User: The target is a CENP-V/GFA domain-containing protein from Erythrobacteraceae, possibly one domain of it: MTQDLAISCSCGTVTGTLHDVGPDEGDRLVCYCSDCRDFIRVLGRAGDVLDDHGGNSVYQTRVAKLELHTGADMLSTLHMTDKPTTRWYASCCNTPFFNTLARAKPPFLSVNTACCDKSRVDAVLGPPKGQFLAEEAEPPIENPKTVSMFKLARGFIPRLLRDVISGDWKKSPLFDPETKEPIASPRRVSPEERATLGEA

The starting nanobody, numbered sequentially, is: QVQLQESGGGLVQPGGSLRLSCAASGSFSIFNVMGWYRQVPGKERELVATITASGTPVFADSARGRFTISRGNAKNTVYLQMNNLKPEDTAVYYCWSMDFFRNPEETWGQGTQVTVSS

Here is the predicted structure of the unmutated complex.
Amino acid sequence: MTQDLAISCSCGTVTGTLHDVGPDEGDRLVCYCSDCRDFIRVLGRAGDVLDDHGGNSVYQTRVAKLELHTGADMLSTLHMTDKPTTRWYASCCNTPFFNTLARAKPPFLSVNTACCDKSRVDAVLGPPKGQFLAEEAEPPIENPKTVSMFKLARGFIPRLLRDVISGDWKKSPLFDPETKEPIASPRRVSPEERATLGEA
Amino acid sequence: QVQLQESGGGLVQPGGSLRLSCAASGSFSIFNVMGWYRQVPGKERELVATITASGTPVFADSARGRFTISRGNAKNTVYLQMNNLKPEDTAVYYCWSMDFFRNPEETWGQGTQVTVSS
């Protein structure tokens, strides 16, 4: 069973829909990696987005599932490292939305469930399939239910290949259809800025 | 840094068959996908067929039923068997690879000409 799932920023300016999503159309997980945690710290949203162990609830899916309705001009991007992972947030209220690759192809999309309709997210997406990089949790998790990158990739690679073959990767609200560049230019968070996040 | 080398192209009569080979060298992750694109002059390259590291094939509609794709014993060689060839299959065929694990960049071979004509 698949259903549409509304997404919005905290202040309501940025809105959209994830179309036809569910437990078999993507992978919900909790990510404990320090890059994902520090992204939320840069936004000043650690207190209400991160769980008690510093994790993010995310749903890995495809950009073709995403429609933006309002407020796309308020989306901003940043990089936490020199890696090409592009992190998307609503600049009006610092709500985290997405992680993507630097380019539209392949059309990977990780959605932070902090932007999802909280009344429906668990019913639509199902429970998290596991805890990714649980060894990086702060504080540590006892007996984590881990999930590996290899297991996750076996789920998302075939889904992304279908989009590559069909051309659906070109239908993206996050990348300009002519230039293929993100609709917002990423800011790089310096190592110096990042080092101060645990001090504040 | 995967390097790709195609072989097996040539001239064939309509209704005939060809088998293209692509040998890959360099480092390969289990998440690497290989496949074949083709290009008619003046048009964009179009995907024909792909195969995952585990051997799962995916085809474009134009190839379904006439073409098959497989991996060799060493897993670093990919074969495209093209049967019942038609003049519209005439193109340069490119081996293609994408690494989904580290940094999803496309890798291309140099191409091999397939010509279907009497």

All structures and binding outcomes here are computed, not measured.

Round 1 pairs F31L with V33W in CDR1. F31 rests on target F150, A153 and I157, and V33 on target L161. What happens?

Advisor: Computed binding drops sharply, and the starting design remains the reference. No reliable pose emerges. Tryptophan may be too bulky beside target L161, but the two mutations aren't separated.

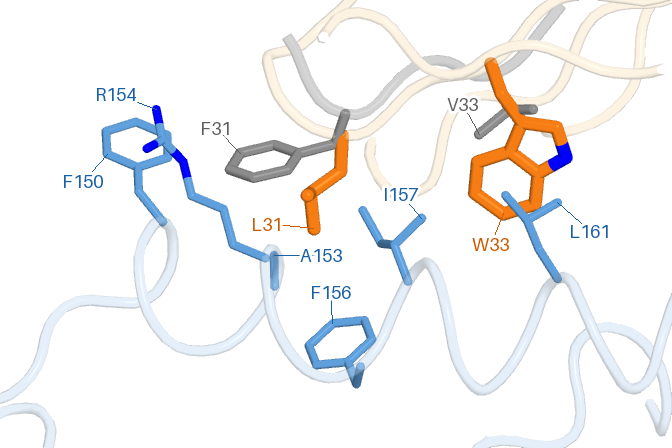
F31L and V33W laid onto the earlier pose near target F150, I157 and L161, with old side chains gray, new ones orange and target residues blue. Each close-up shows one of several predicted models, with close polar atoms joined by dashes; some don't hold up in repeat predictions, and the text doesn't count them.

User: What about V33T alone, at that contact with target L161?

Advisor: It is expected to be a weaker binder. Threonine still touches target L161, though binder I30 loses target F150. Its hydroxyl probably suits this greasy spot less well than valine's methyl.

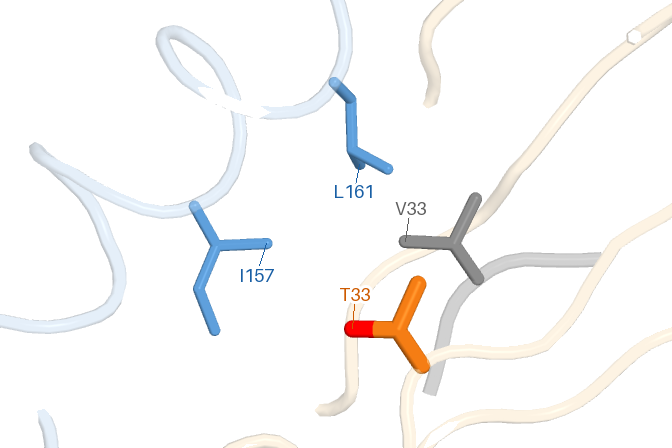
V33T beside target I157 and L161.

User: Round 3 is F101M in CDR3, where the phenylalanine lies against target M149.

Advisor: This is predicted to boost binding and becomes the reference. Methionine keeps that contact, and binder W96 picks up target V164. A flexible hydrophobic chain may settle here more easily than a rigid ring.

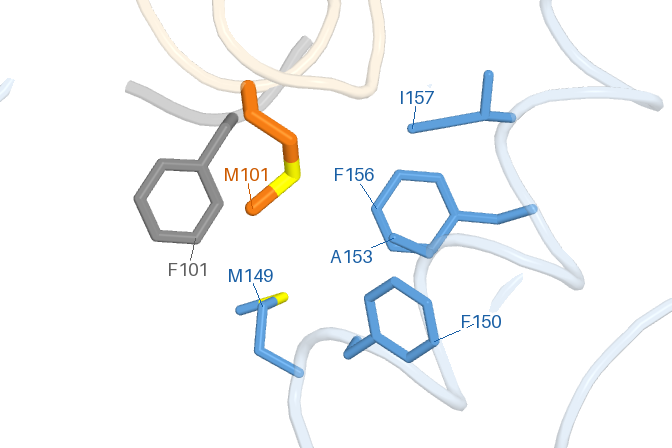
F101M near target M149, F156 and I157.

User: Next come F100T and E105Y in CDR3. F100 sits among target P106, I157, L160 and L161, while E105 forms a salt bridge with target R103.

Advisor: The pair badly underperforms in silico. The pose moves: T100 touches only target L101, while Y105 meets target L101 and P106 and hydrogen-bonds to the target's K105 backbone. Losing the hydrophobic cluster, the salt bridge or both could be responsible.

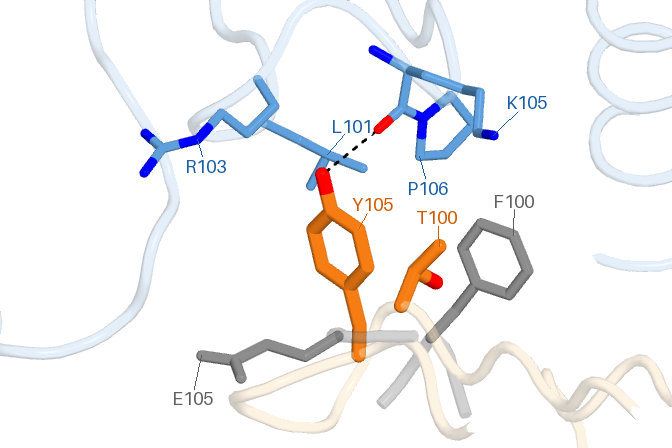
F100T and E105Y near target L101, R103, K105 and P106, with the old binder laid onto the new pose.

User: How does E106F fare? This CDR3 glutamate leans on target K105 and forms a salt bridge with it.

Advisor: Computed binding falls steeply. The binder shifts, and F106 lands on target V164. That hydrophobic contact apparently cannot replace the charge pairing.

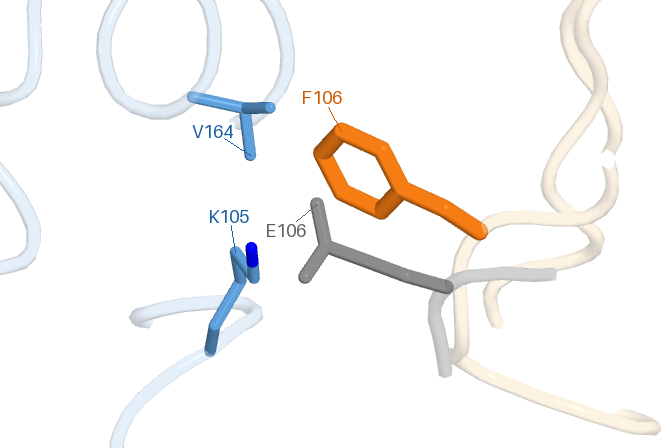
E106F with target K105 and V164.

User: Round 6 is W96E, at the base of CDR3, where tryptophan contacts target V164.

Advisor: It is predicted to be strongly deleterious, with no dependable pose. A charge probably fits poorly against this nonpolar surface, and the ring may also support the loop.

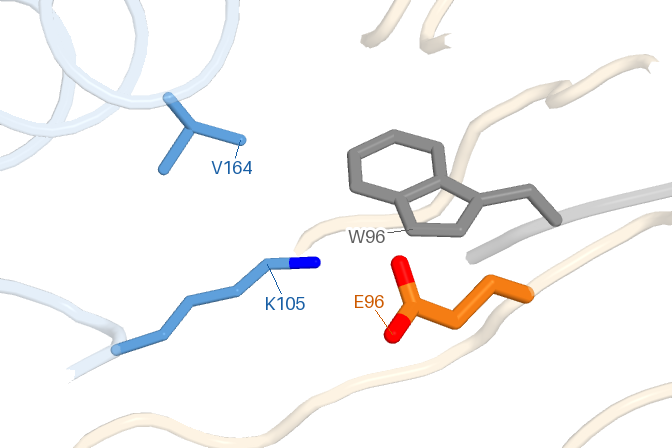
W96E near target K105 and V164.

User: And M98T? This CDR3 methionine lies against target K105 and P106.

Advisor: The mutation is predicted to be neutral, so the reference stays. T98 has no consistent target contact, while the pose shifts and binder S54 reaches target R154. The methionine's contacts seem dispensable.

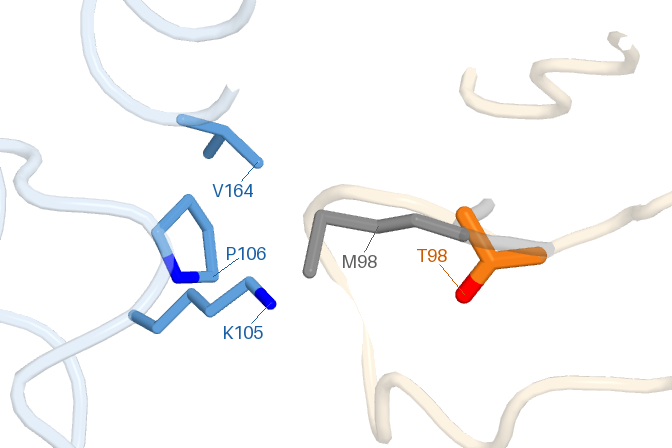
M98T near target K105, P106 and V164.

User: Round 8 tries F100L, replacing the ring that touches target P106, I157, L160 and L161.

Advisor: Computed binding goes down. In a shifted pose, leucine keeps target P106 and I157 but misses L160 and L161. It is hydrophobic, yet probably too small to fill the site.

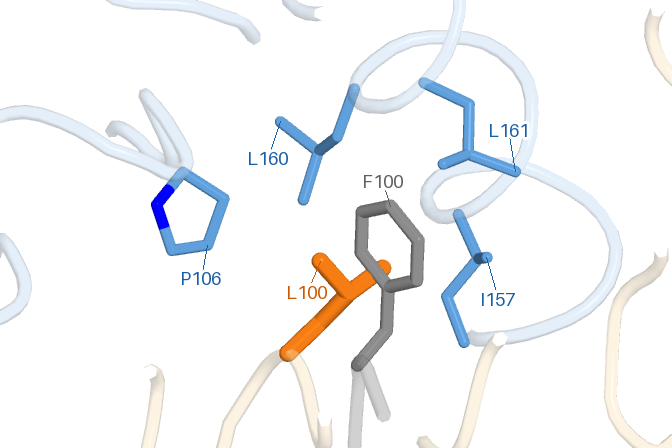
F100L among target P106, I157, L160 and L161.

User: What does I30L do in CDR1, where isoleucine touches target F150?

Advisor: Predicted binding holds level, and the reference is unchanged. Leucine makes no lasting contact, suggesting that this position contributes little.

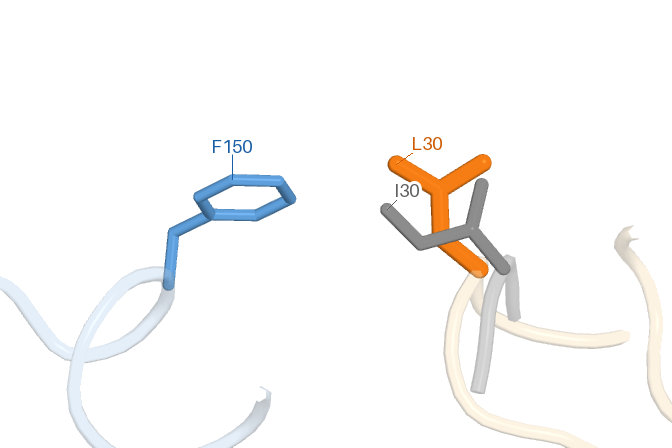
I30L beside target F150.

User: Round 10 combines V33Y with T50N in CDR2. V33 contacts target L161, and T50 just grazes target I165.

Advisor: This is expected to be a far weaker binder. No trustworthy pose is found. As in round 1, an aromatic at 33 may crowd the target helix, though asparagine could share the blame.

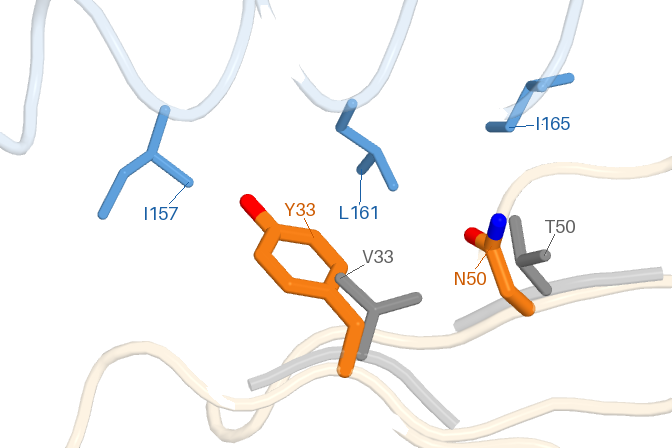
V33Y and T50N near target I157, L161 and I165.

User: And T50S alone, at that same faint contact with target I165?

Advisor: It outperforms in silico and takes over as the reference. Serine touches target L161, and the pose shifts so that binder F31 trades target F150 for M149 and F156. Removing a methyl may let the helix sit more snugly, although similar shifts accompany variants that don't improve.

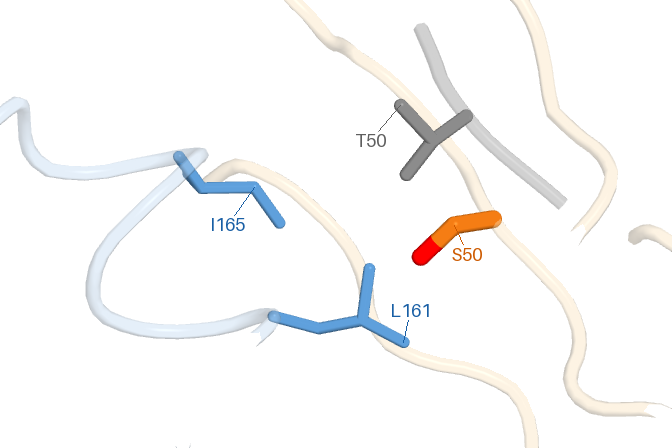
T50S with target L161 and I165.

User: Round 12 joins S50E and F100L. S50 touches target L161, and F100 touches target P106, I157, L160 and L161.

Advisor: Together they are predicted to diminish binding greatly, leaving no convincing pose. F100L alone costs less in round 8, so a charge beside target L161 probably adds to the damage.

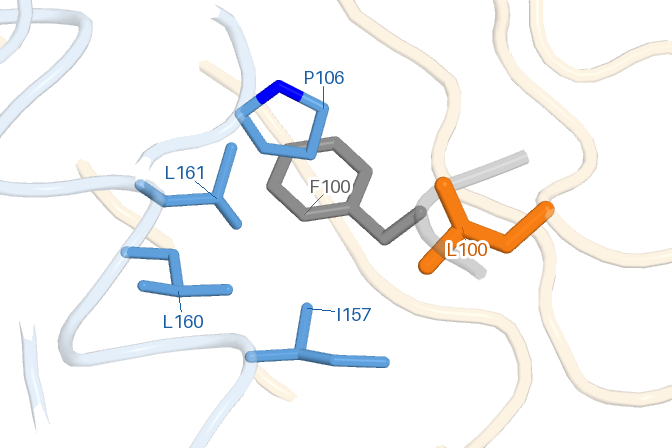
F100L laid onto the earlier pose, among target P106, I157, L160 and L161.

User: Next are S54L in CDR2 and P104T in CDR3. S54 contacts target F150, while P104 only brushes target P84, L101, K105 and P106.

Advisor: The pair is predicted to be beneficial, making it the new reference. L54 lies against target F150 and R154, and T104 settles onto target L101 and P106. Leucine offers more nonpolar surface and threonine may relax the loop, but neither can be credited alone.

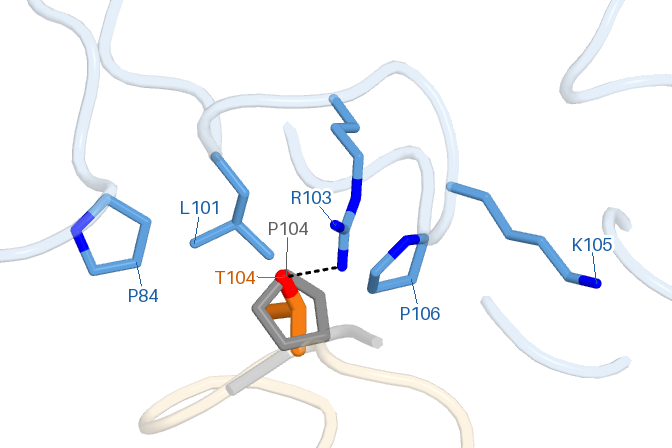
P104T near target P84, L101, K105 and P106.

User: Round 14 puts F100L into this reference, where F100 still meets target P106, I157, L160 and L161.

Advisor: Computed binding declines again. Leucine reaches target L160 this time but still misses L161, and binder E44 loses its salt bridge to target K170. The site seems to favor the larger ring in both backgrounds.

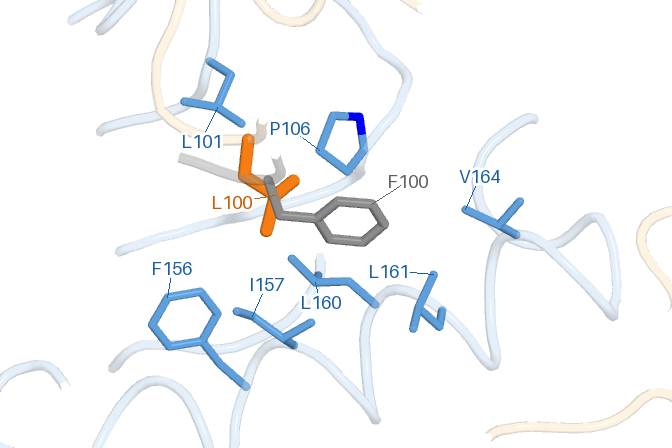
F100L among target P106, I157, L160 and L161.

User: What about T52I with L54K in CDR2? T52 rests on target I157 and P158, and L54 on target F150 and R154.

Advisor: The variant is expected to be a much weaker binder. I52 hardly reaches target I157, K54 finds no stable partner, and binder T56 loses target P158. Lysine may be repelled by target R154, or isoleucine may fit poorly.

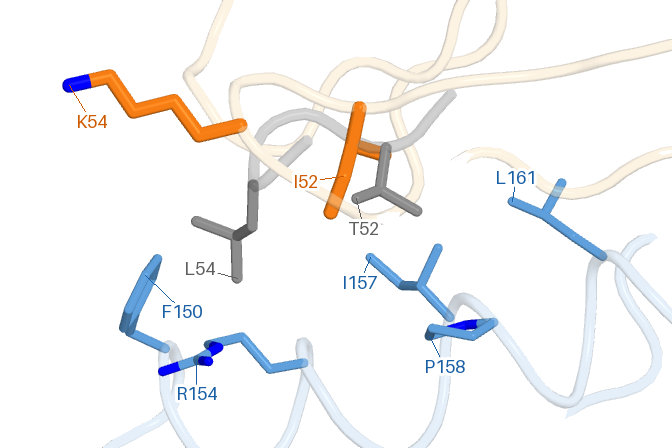
T52I and L54K near target F150, R154, I157 and P158.

User: Round 16 is F31G, removing the ring that contacts target M149, A153, F156 and I157.

Advisor: It performs about the same in silico and isn't kept. Glycine only skims target I157, but binder M101 gains target M149 and I157, perhaps compensating. This tolerance hints that V33W is the larger problem in round 1.

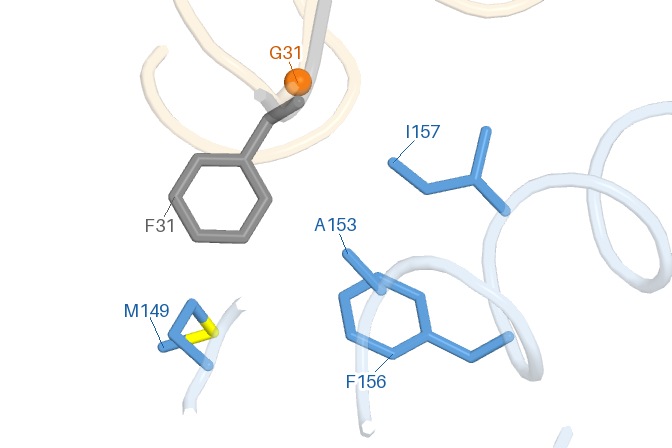
F31G near target M149, A153, F156 and I157.

User: How about M98E, replacing the methionine against target K105 and P106?

Advisor: Computed binding is essentially unchanged, so the reference stands. E98 forms a salt bridge with target K105, and binder N103 hydrogen-bonds to the target backbone at A102 and R103. However, binder T104 loses target L101 and P106, so gains and losses may cancel.

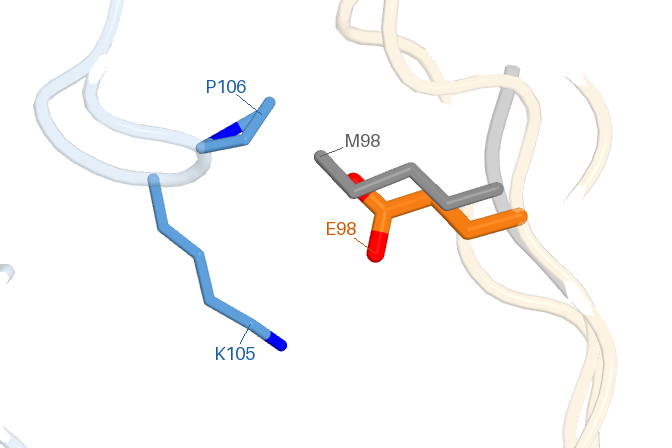
M98E with target K105 and P106.

User: Round 18 is F59I in CDR2, where phenylalanine makes only glancing contact with target I165.

Advisor: This is predicted to be neutral and isn't carried forward. Isoleucine is just as distant, consistent with a peripheral position.

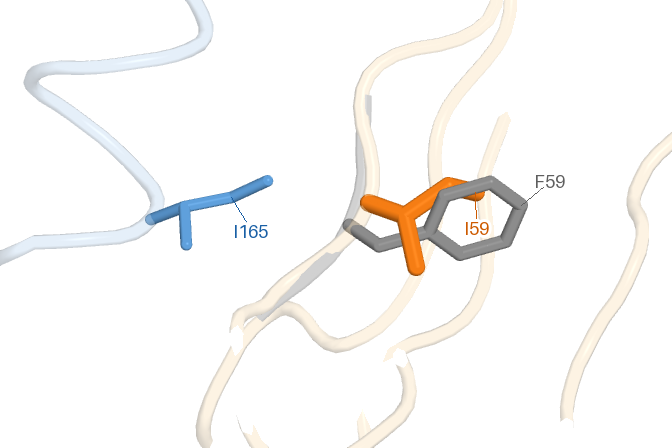
F59I near target I165.

User: Which design is best overall, and what does this target want?

Advisor: The round 13 design, carrying T50S, S54L, F101M and P104T, is expected to be a far stronger binder than the start, with a confidently modelled interface: QVQLQESGGGLVQPGGSLRLSCAASGSFSIFNVMGWYRQVPGKERELVASITALGTPVFADSARGRFTISRGNAKNTVYLQMNNLKPEDTAVYYCWSMDFMRNTEETWGQGTQVTVSS

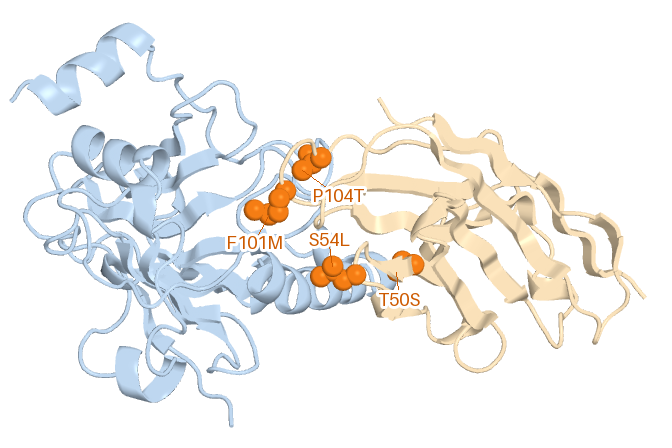
The final complex, with the target pale blue, the binder pale orange and side chains that differ from the start as orange spheres.

The predictions favor hydrophobic coverage of the target's helical surface around I157, L160, L161 and I165, with charge pairing alongside. On the binder, they favor phenylalanine at 100, tryptophan at 96 and a small nonpolar valine at 33. Serine is preferred to threonine at 50, and methionine to phenylalanine at 101. L54 and T104 are favored as a pair, with T52 retained.

Binder E106 appears important opposite target K105, which also hydrogen-bonds to framework Y37. Binder positions 30, 31, 59 and 98 tolerate the single changes tried.

The predictions disfavor shrinking binder F100, making V33 polar, putting a charge at 96 or replacing E106 with a hydrophobic ring. Aromatics at 33, glutamate at 50 and lysine at 54 also look risky, though that evidence comes only from paired mutations.